# Reshaping a helical minibinder for 6-carboxy-5,6,7,8-tetrahydropterin synthase

A tryptophan sits in a loop of bacterial 6-carboxy-5,6,7,8-tetrahydropterin synthase, beside a surface rich in histidine and asparagine. This site was the target of a 63-residue minibinder. None of the binders was made or tested, and all structures and binding effects are predictions.

Target sequence: MTQPLVRVTRRLHFNAAHRLYRPEWSDSRNAEVFGPCANPNWHGHNYEIDVTVEGPVHPETGYVMDLGHLKDLVNSSVIDDVDHRNLNLEVPWLEGLNPTTENFVVAIWKRIEPGMPEGVRLSRIVLWETPRNYVEYEGPPSPRTPSPRSPSPSAPEAEGS

Starting binder: QTIEEYYELLEEIKEAIPVIMEELFNALEAGNKKEYKKLEKEDKKLRKEEKKVDKEIDKYDGR

Co-folded model of the target and the binder:
Amino acid sequence: MTQPLVRVTRRLHFNAAHRLYRPEWSDSRNAEVFGPCANPNWHGHNYEIDVTVEGPVHPETGYVMDLGHLKDLVNSSVIDDVDHRNLNLEVPWLEGLNPTTENFVVAIWKRIEPGMPEGVRLSRIVLWETPRNYVEYEGPPSPRTPSPRSPSPSAPEAEGS
Amino acid sequence: QTIEEYYELLEEIKEAIPVIMEELFNALEAGNKKEYKKLEKEDKKLRKEEKKVDKEIDKYDGR
Repeated sequence: MTQPLVRVTRRLHFNAAHRLYRPEWSDSRNAEVFGPCANPNWHGHNYEIDVTVEGPVHPETGYVMDLGHLKDLVNSSVIDDVDHRNLNLEVPWLEGLNPTTENFVVAIWKRIEPGMPEGVRLSRIVLWETPRNYVEYEGPPSPRTPSPRSPSPSAPEAEGS
Repeated sequence: QTIEEYYELLEEIKEAIPVIMEELFNALEAGNKKEYKKLEKEDKKLRKEEKKVDKEIDKYDGR
């Protein structure tokens, strides 16, 4: 019998500075692609992050995961490294990445996912760069066996499966 | 201090931090050591206050 799965979310925040540009591009190309974010001055953002985990409800505690533990994991694996930091200059696990919100959330996933307790999976991260701009990431694609093709009326005479 | 006052205070602190961070790194890049040092102290004070307020809020909202 399959246990019901429940998702639980903890919201946290941190503040960081960045500049969005490719150093190998011309200034005009950077300005065309990134606009004001490529401005040579550093830009600070107040990030909000939702971290969602999924797992069975523990029969004795009624928890999927302790939210305080989730907070501690996110702090130790991510926020302690990025809070009050320059994302371009001071975060080793962002080295070589243009710290767009998209690249940032993927890197954050890789930092958090290894710390999941047995039976709990990282399900989703939502990262707001501003109150209006956010990205969502649900992890790398799952390997999939292709769904059976819709039956073709002529295919049944084929000798092979 | 009420929980609502803590949330308001946290939002005020959060709005100030990105501005300080911008000024801090721009001062560093410009070689303005005096301004950088001043901003670094302000940043550390805000960070301490932020953590304190977050802890107070967690007493009411955490599980």

The binder's first helix ran from the target's His13 to its Trp42, while the second met the target's His84. Each mutant was compared with the baseline, the best design up to that point.

## E22Y/E50Q

E22Y/E50Q was predicted to bind more weakly, and no reliable complex emerged. The binder's Glu22 had hydrogen-bonded to the target's Gly44 backbone, and its Glu50 to the target's His13 and His84. Either substitution could have been responsible, and both were dropped.

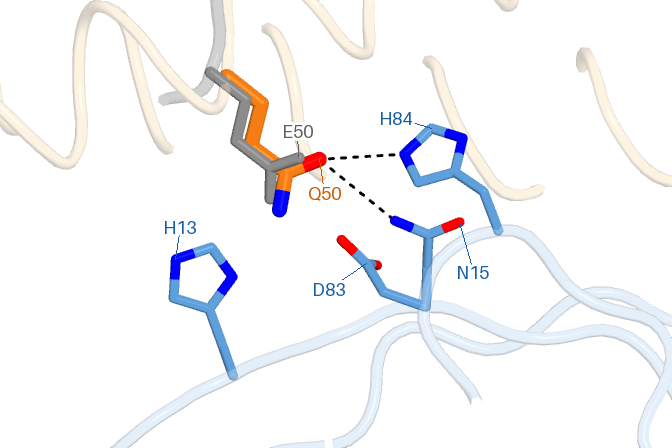
E50Q near the target's His13, Asn15, Asp83 and His84, with the old side chain gray, the new one orange and target residues blue. Only one of the repeated predictions is pictured each time, with dashes for its possible hydrogen bonds; only those that persist from model to model count as bonds in the text.

## E11R/P18V

With E11R/P18V the modelled interface improved, giving a new baseline. The binder's Arg11 only grazed the target, but removed a negative charge near the target's Glu48. Its Val18 kept proline's contacts with the target's Gly44 and Asn46 and added His45. Charge relief or a helix freed of proline could explain the gain.

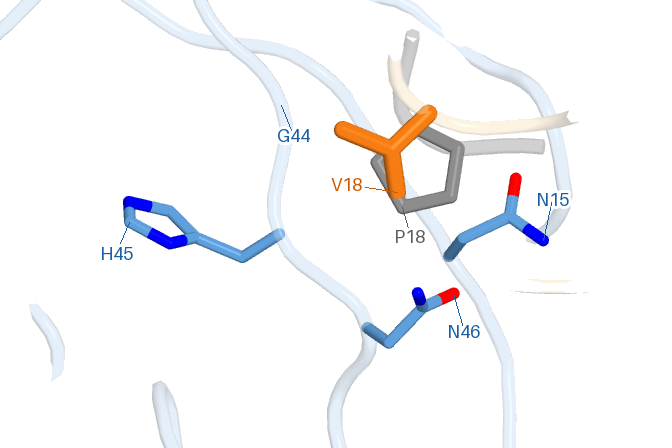
P18V beside the target's Asn15, Gly44, His45 and Asn46.

## E22H/F25Y/D58Y

E22H/F25Y/D58Y was computed to be unfavorable and was discarded, its placement uncertain. It altered the binder's Glu22 again, along with Phe25, which had rested against the target's Trp42, and Asp58, which had formed salt bridges with the target's Arg10 and Lys71. No single cause could be identified.

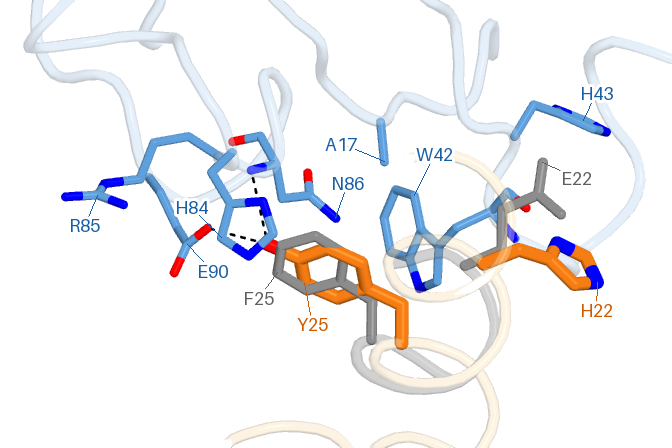
F25Y and E22H near the target's Trp42, His43, Asn86 and Glu90.

## F25H

F25H was predicted to diminish binding, leaving no dependable binding mode, so phenylalanine stayed. Its ring had lain against the target's Ala17, Trp42, Arg85 and Asn86. The smaller, more polar histidine probably filled that space poorly.

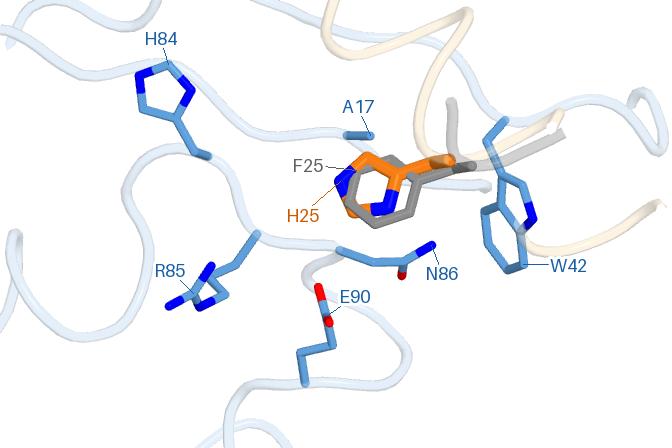
F25H among the target's Ala17, Trp42, Arg85 and Asn86.

## V18L/N26Y

V18L/N26Y was inferior by the score and was set aside without a convincing docked structure. Leucine enlarged the side chain facing the target's Gly44, while tyrosine replaced an asparagine bonded to the target's Trp42 backbone. Either might have crowded the interface.

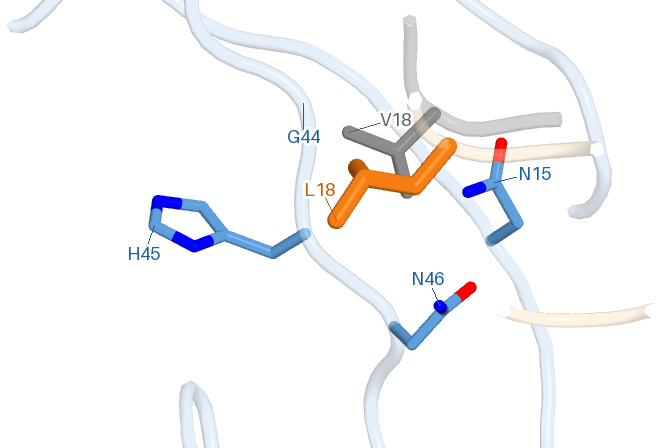
V18L beside the target's Asn15, Gly44, His45 and Asn46.

## K14R/M21L

K14R/M21L was predicted to bind more tightly and became the baseline. The binder's Arg14 gave up lysine's salt bridge with the target's Glu48 but hydrogen-bonded to its His13. The binder's Leu21 covered the same target residues as methionine: Asn15, Ala16, Ala17 and His84. The new bond or leucine's lower flexibility may have helped.

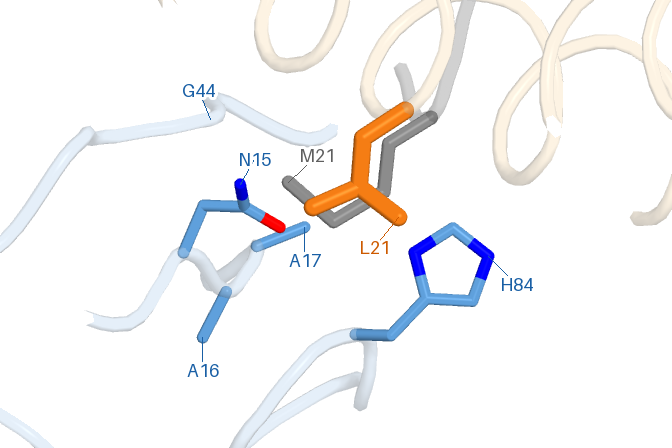
M21L against the target's Asn15, Ala16, Ala17 and His84.

## V18L

V18L alone was computed to be unfavorable, and valine was retained. Leucine touched the same target residues, Gly44, His45 and Asn46, but the binder's Asn26 no longer nestled against the target's Trp42. The longer side chain may have nudged the helix outward.

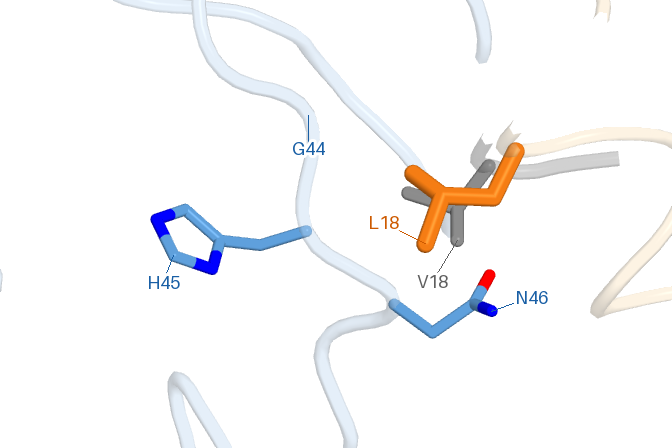
V18L facing the target's Gly44, His45 and Asn46.

## E22Q/D43K

The modelled interface deteriorated with E22Q/D43K, which was not kept. The binder's Gln22 preserved glutamate's contacts, whereas its Lys43 lost aspartate's hydrogen bond to the target's His84. Lysine cannot accept a bond from histidine, making D43K the likelier cause.

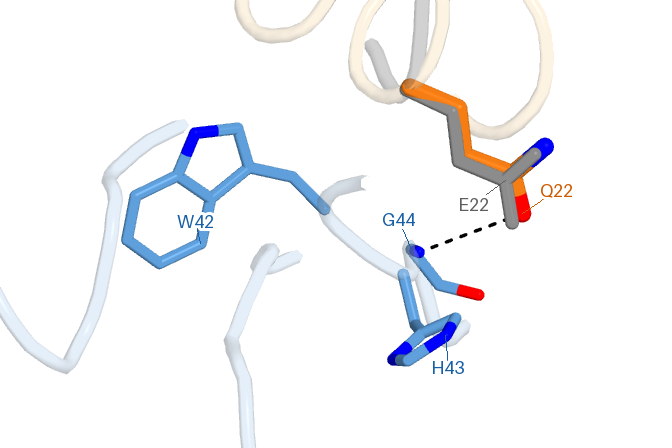
E22Q near the target's Trp42, His43 and Gly44.

## R47K

R47K left predicted binding essentially unchanged, so the baseline stood. Lysine still leaned on the target's His84 but lacked arginine's salt bridge with its Asp83, suggesting that this bridge contributed little.

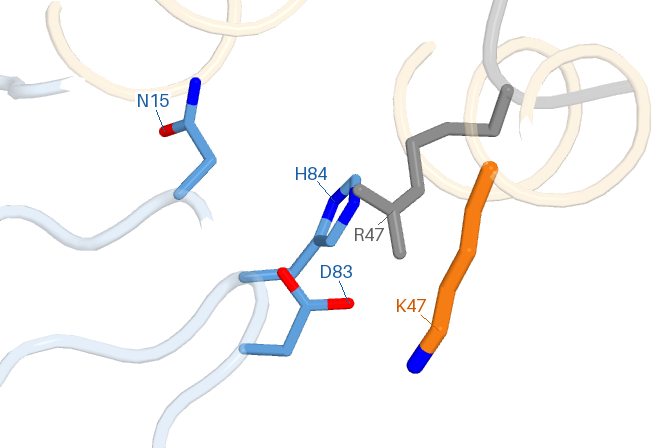
R47K near the target's Asn15, Asp83 and His84.

## Y7K/L24K/F25Y

Y7K/L24K/F25Y was predicted to boost binding and was carried forward. The binder's Tyr25 kept phenylalanine's packing and added hydrogen bonds to the target's Glu90 and Asn86 backbone. Neither new lysine engaged the target appreciably, so the hydroxyl was the most plausible contributor, though it was not isolated. The earlier setback involving F25Y may therefore have come from its companions.

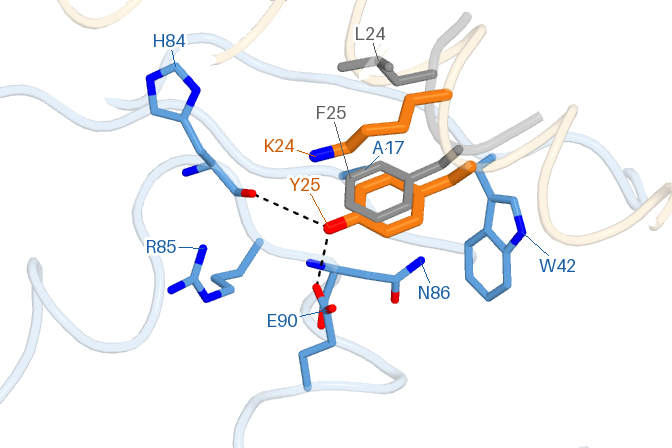
F25Y and L24K near the target's Trp42, His84, Asn86 and Glu90.

## R11Q/Y25L/D43K

R11Q/Y25L/D43K was predicted to bind much more weakly and was rejected. The binder's Leu25 touched only the target's Trp42, losing tyrosine's wider packing and hydrogen bonds. Its Gln11 traded the salt bridge arginine now made with the target's Glu157 for a bond to the Ala158 backbone, and its Lys43 again scarcely reached the target's His84.

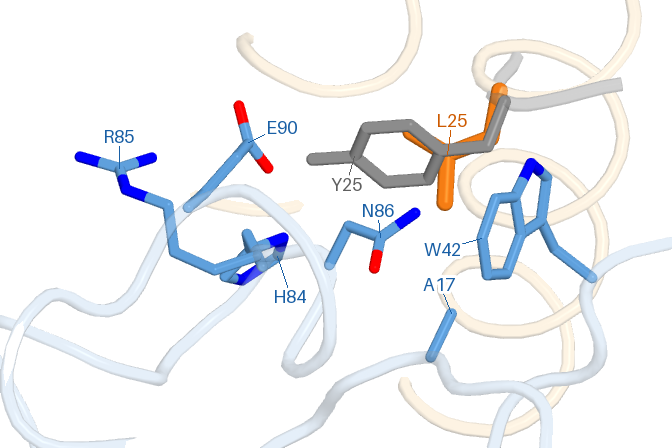
Y25L among the target's Ala17, Trp42, Arg85, Asn86 and Glu90.

## E15Y/V18I/L21V

E15Y/V18I/L21V proved inferior by the score and was abandoned. The binder's Tyr15 reached the target's terminal Gly160 and Ser161, and its Ile18 met the target's His45 as well as Gly44 and Asn46. Its Val21, however, only skimmed the target's Asn15 and His84, where leucine had sat snugly, and was probably too short.

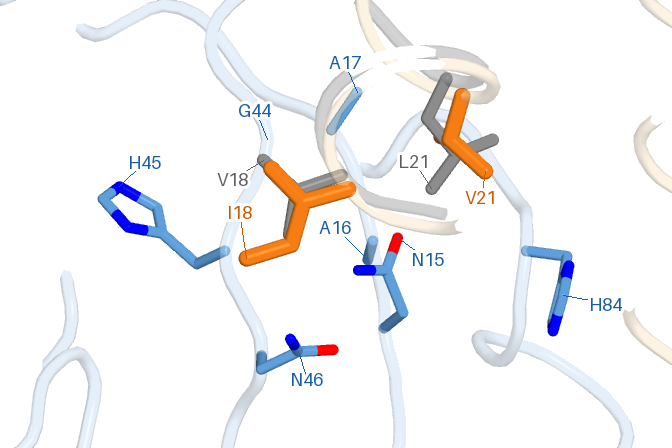
V18I and L21V near the target's Asn15, Gly44, Asn46 and His84.

## L39A

L39A was computed to be about neutral and was not adopted. Neither side chain at this position in the binder's second helix made lasting contact with the target.

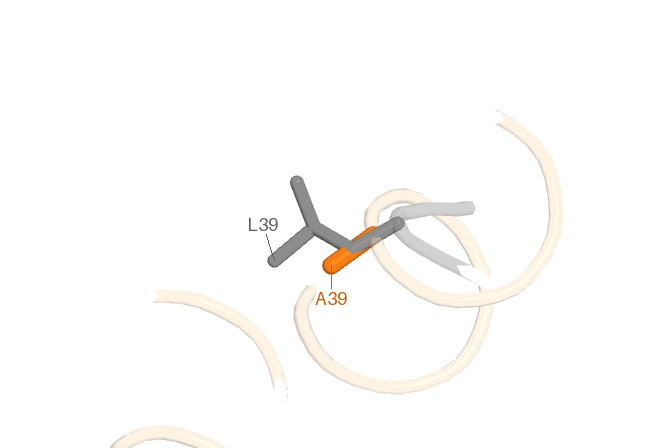
L39A, with no target residue close enough to be drawn.

## E8Q

Predicted binding hardly moved with E8Q, and glutamate remained. This position in the binder's first helix had no stable target partner, with or without its charge.

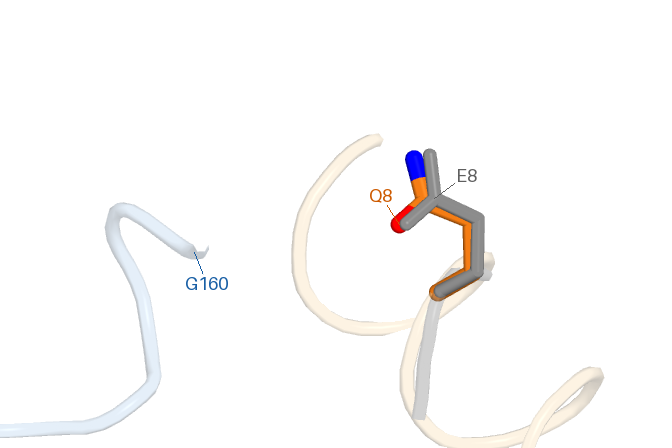
E8Q with the target's Gly160.

## E8D/L21N

E8D/L21N was predicted to diminish binding sharply and was discarded. Binder position 8 stayed out of contact. The binder's Asn21 hydrogen-bonded to the target's Asn15 but lost leucine's packing against Asn15, Ala16 and His84. A polar bond was apparently a poor substitute for that hydrophobic cover.

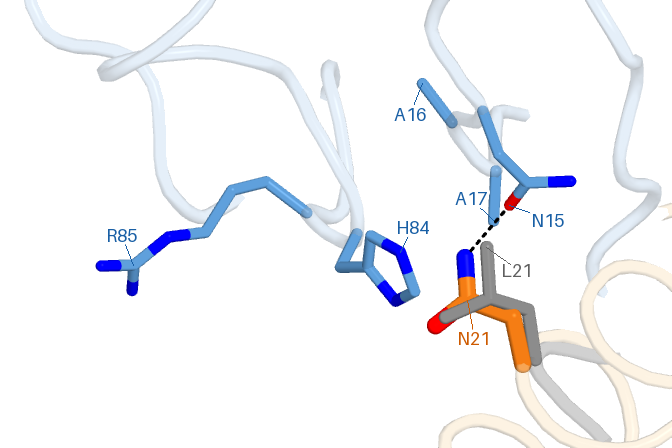
L21N among the target's Asn15, Ala16, Ala17 and His84.

## R11K/V18T/Y25I

Under R11K/V18T/Y25I the modelled interface deteriorated greatly, and the baseline held. The binder's Lys11 lost the bridge to the target's Glu157, while its Thr18 gained hydrogen bonds to the target's Asn15 and Asn46. Its Ile25 touched only the target's Trp42 and Asn86, without tyrosine's hydrogen bonds, and neighboring Asn26 let go of that tryptophan. Removing the ring probably mattered, although its share was unresolved.

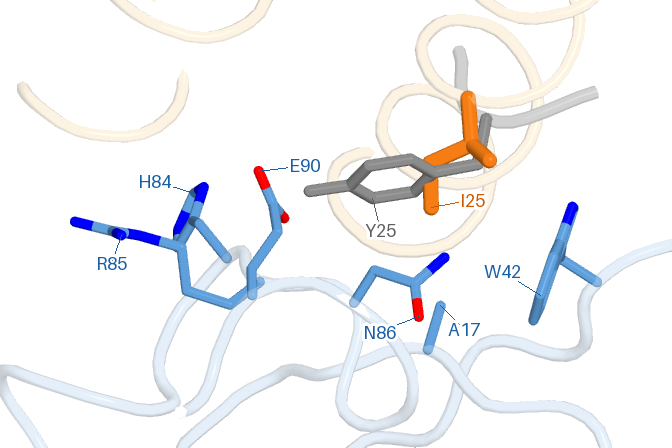
Y25I among the target's Ala17, Trp42, Asn86 and Glu90.

## E29T/R47K/D58E

E29T/R47K/D58E was superior by the score and took over as the baseline. The binder's Thr29 kept glutamate's hydrogen bond to the target's Trp42 and also packed against it. Its Lys47 avoided arginine's proximity to the target's like-charged Arg85, and its Glu58 preserved the salt bridge with the target's Lys71. R47K had been neutral on an earlier baseline, hinting that the other substitutions mattered more.

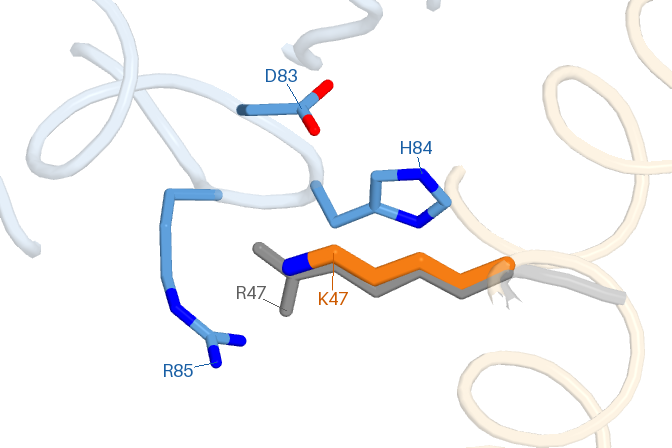
R47K near the target's Asp83, His84 and Arg85.

## I17V

I17V was computed to be favorable and was kept. Valine touched the target's Asn15 and His84 just as isoleucine had, while the binder's Lys7 lost a recently gained salt bridge with the target's Glu157. These contacts did not explain the improvement.

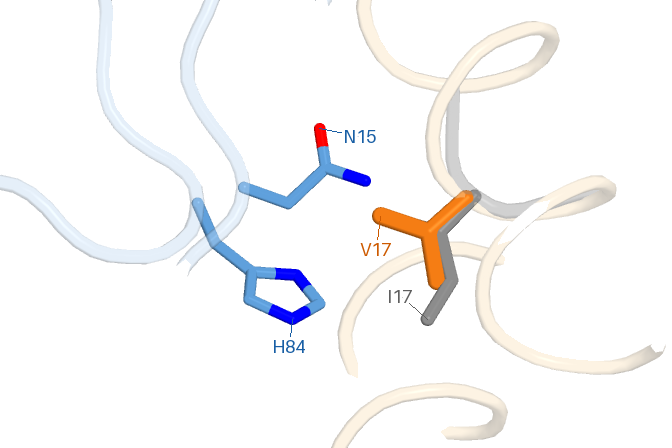
I17V beside the target's Asn15 and His84.

## What the predictions favor at this site

The I17V mutant was the best design overall, predicted to bind far more tightly than the starting binder, with a confidently modelled interface.

Final binder: QTIEEYKELLREIREAVVVILEEKYNALTAGNKKEYKKLEKEDKKLKKEEKKVDKEIEKYDGR

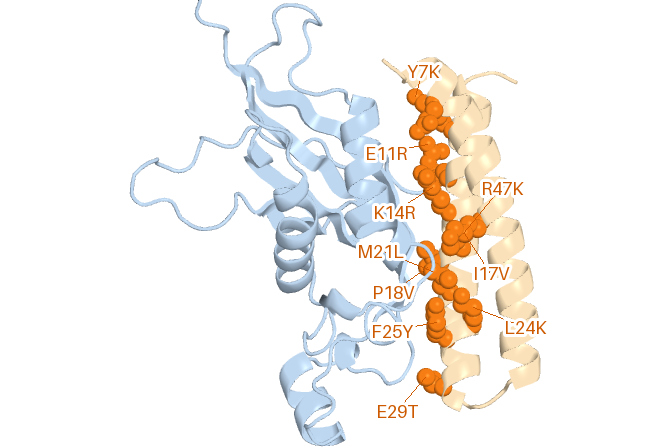
The final complex, with the target pale blue, the binder pale orange and side chains that differ from the start as orange spheres.

The predictions favored a first helix anchored by a large aromatic residue at binder position 25, preferably tyrosine, which lay against the target's Trp42 and bonded to its Glu90 and Asn86 backbone. They also favored leucine at binder position 21 and compact valines at 17 and 18, covering the target's Asn15, Gly44 and His84.

Around that core, the preferred design used binder Arg14 against the target's His13, Glu22 against its Gly44 backbone, and Asn26 and Thr29 against its Trp42. The binder's Asp43 and Glu50 bonded to the target's His84, Glu58 paired with the target's Arg10 and Lys71, and Arg11 faced its acidic tail. Most of these choices were never varied alone.

The clearest things to avoid were histidine at binder position 25 and leucine at 18. Combined substitutions also argued against aliphatic residues at 25, short or polar ones at 21, and lysine at 43, while the changes at 8 and 39 offered no predicted benefit.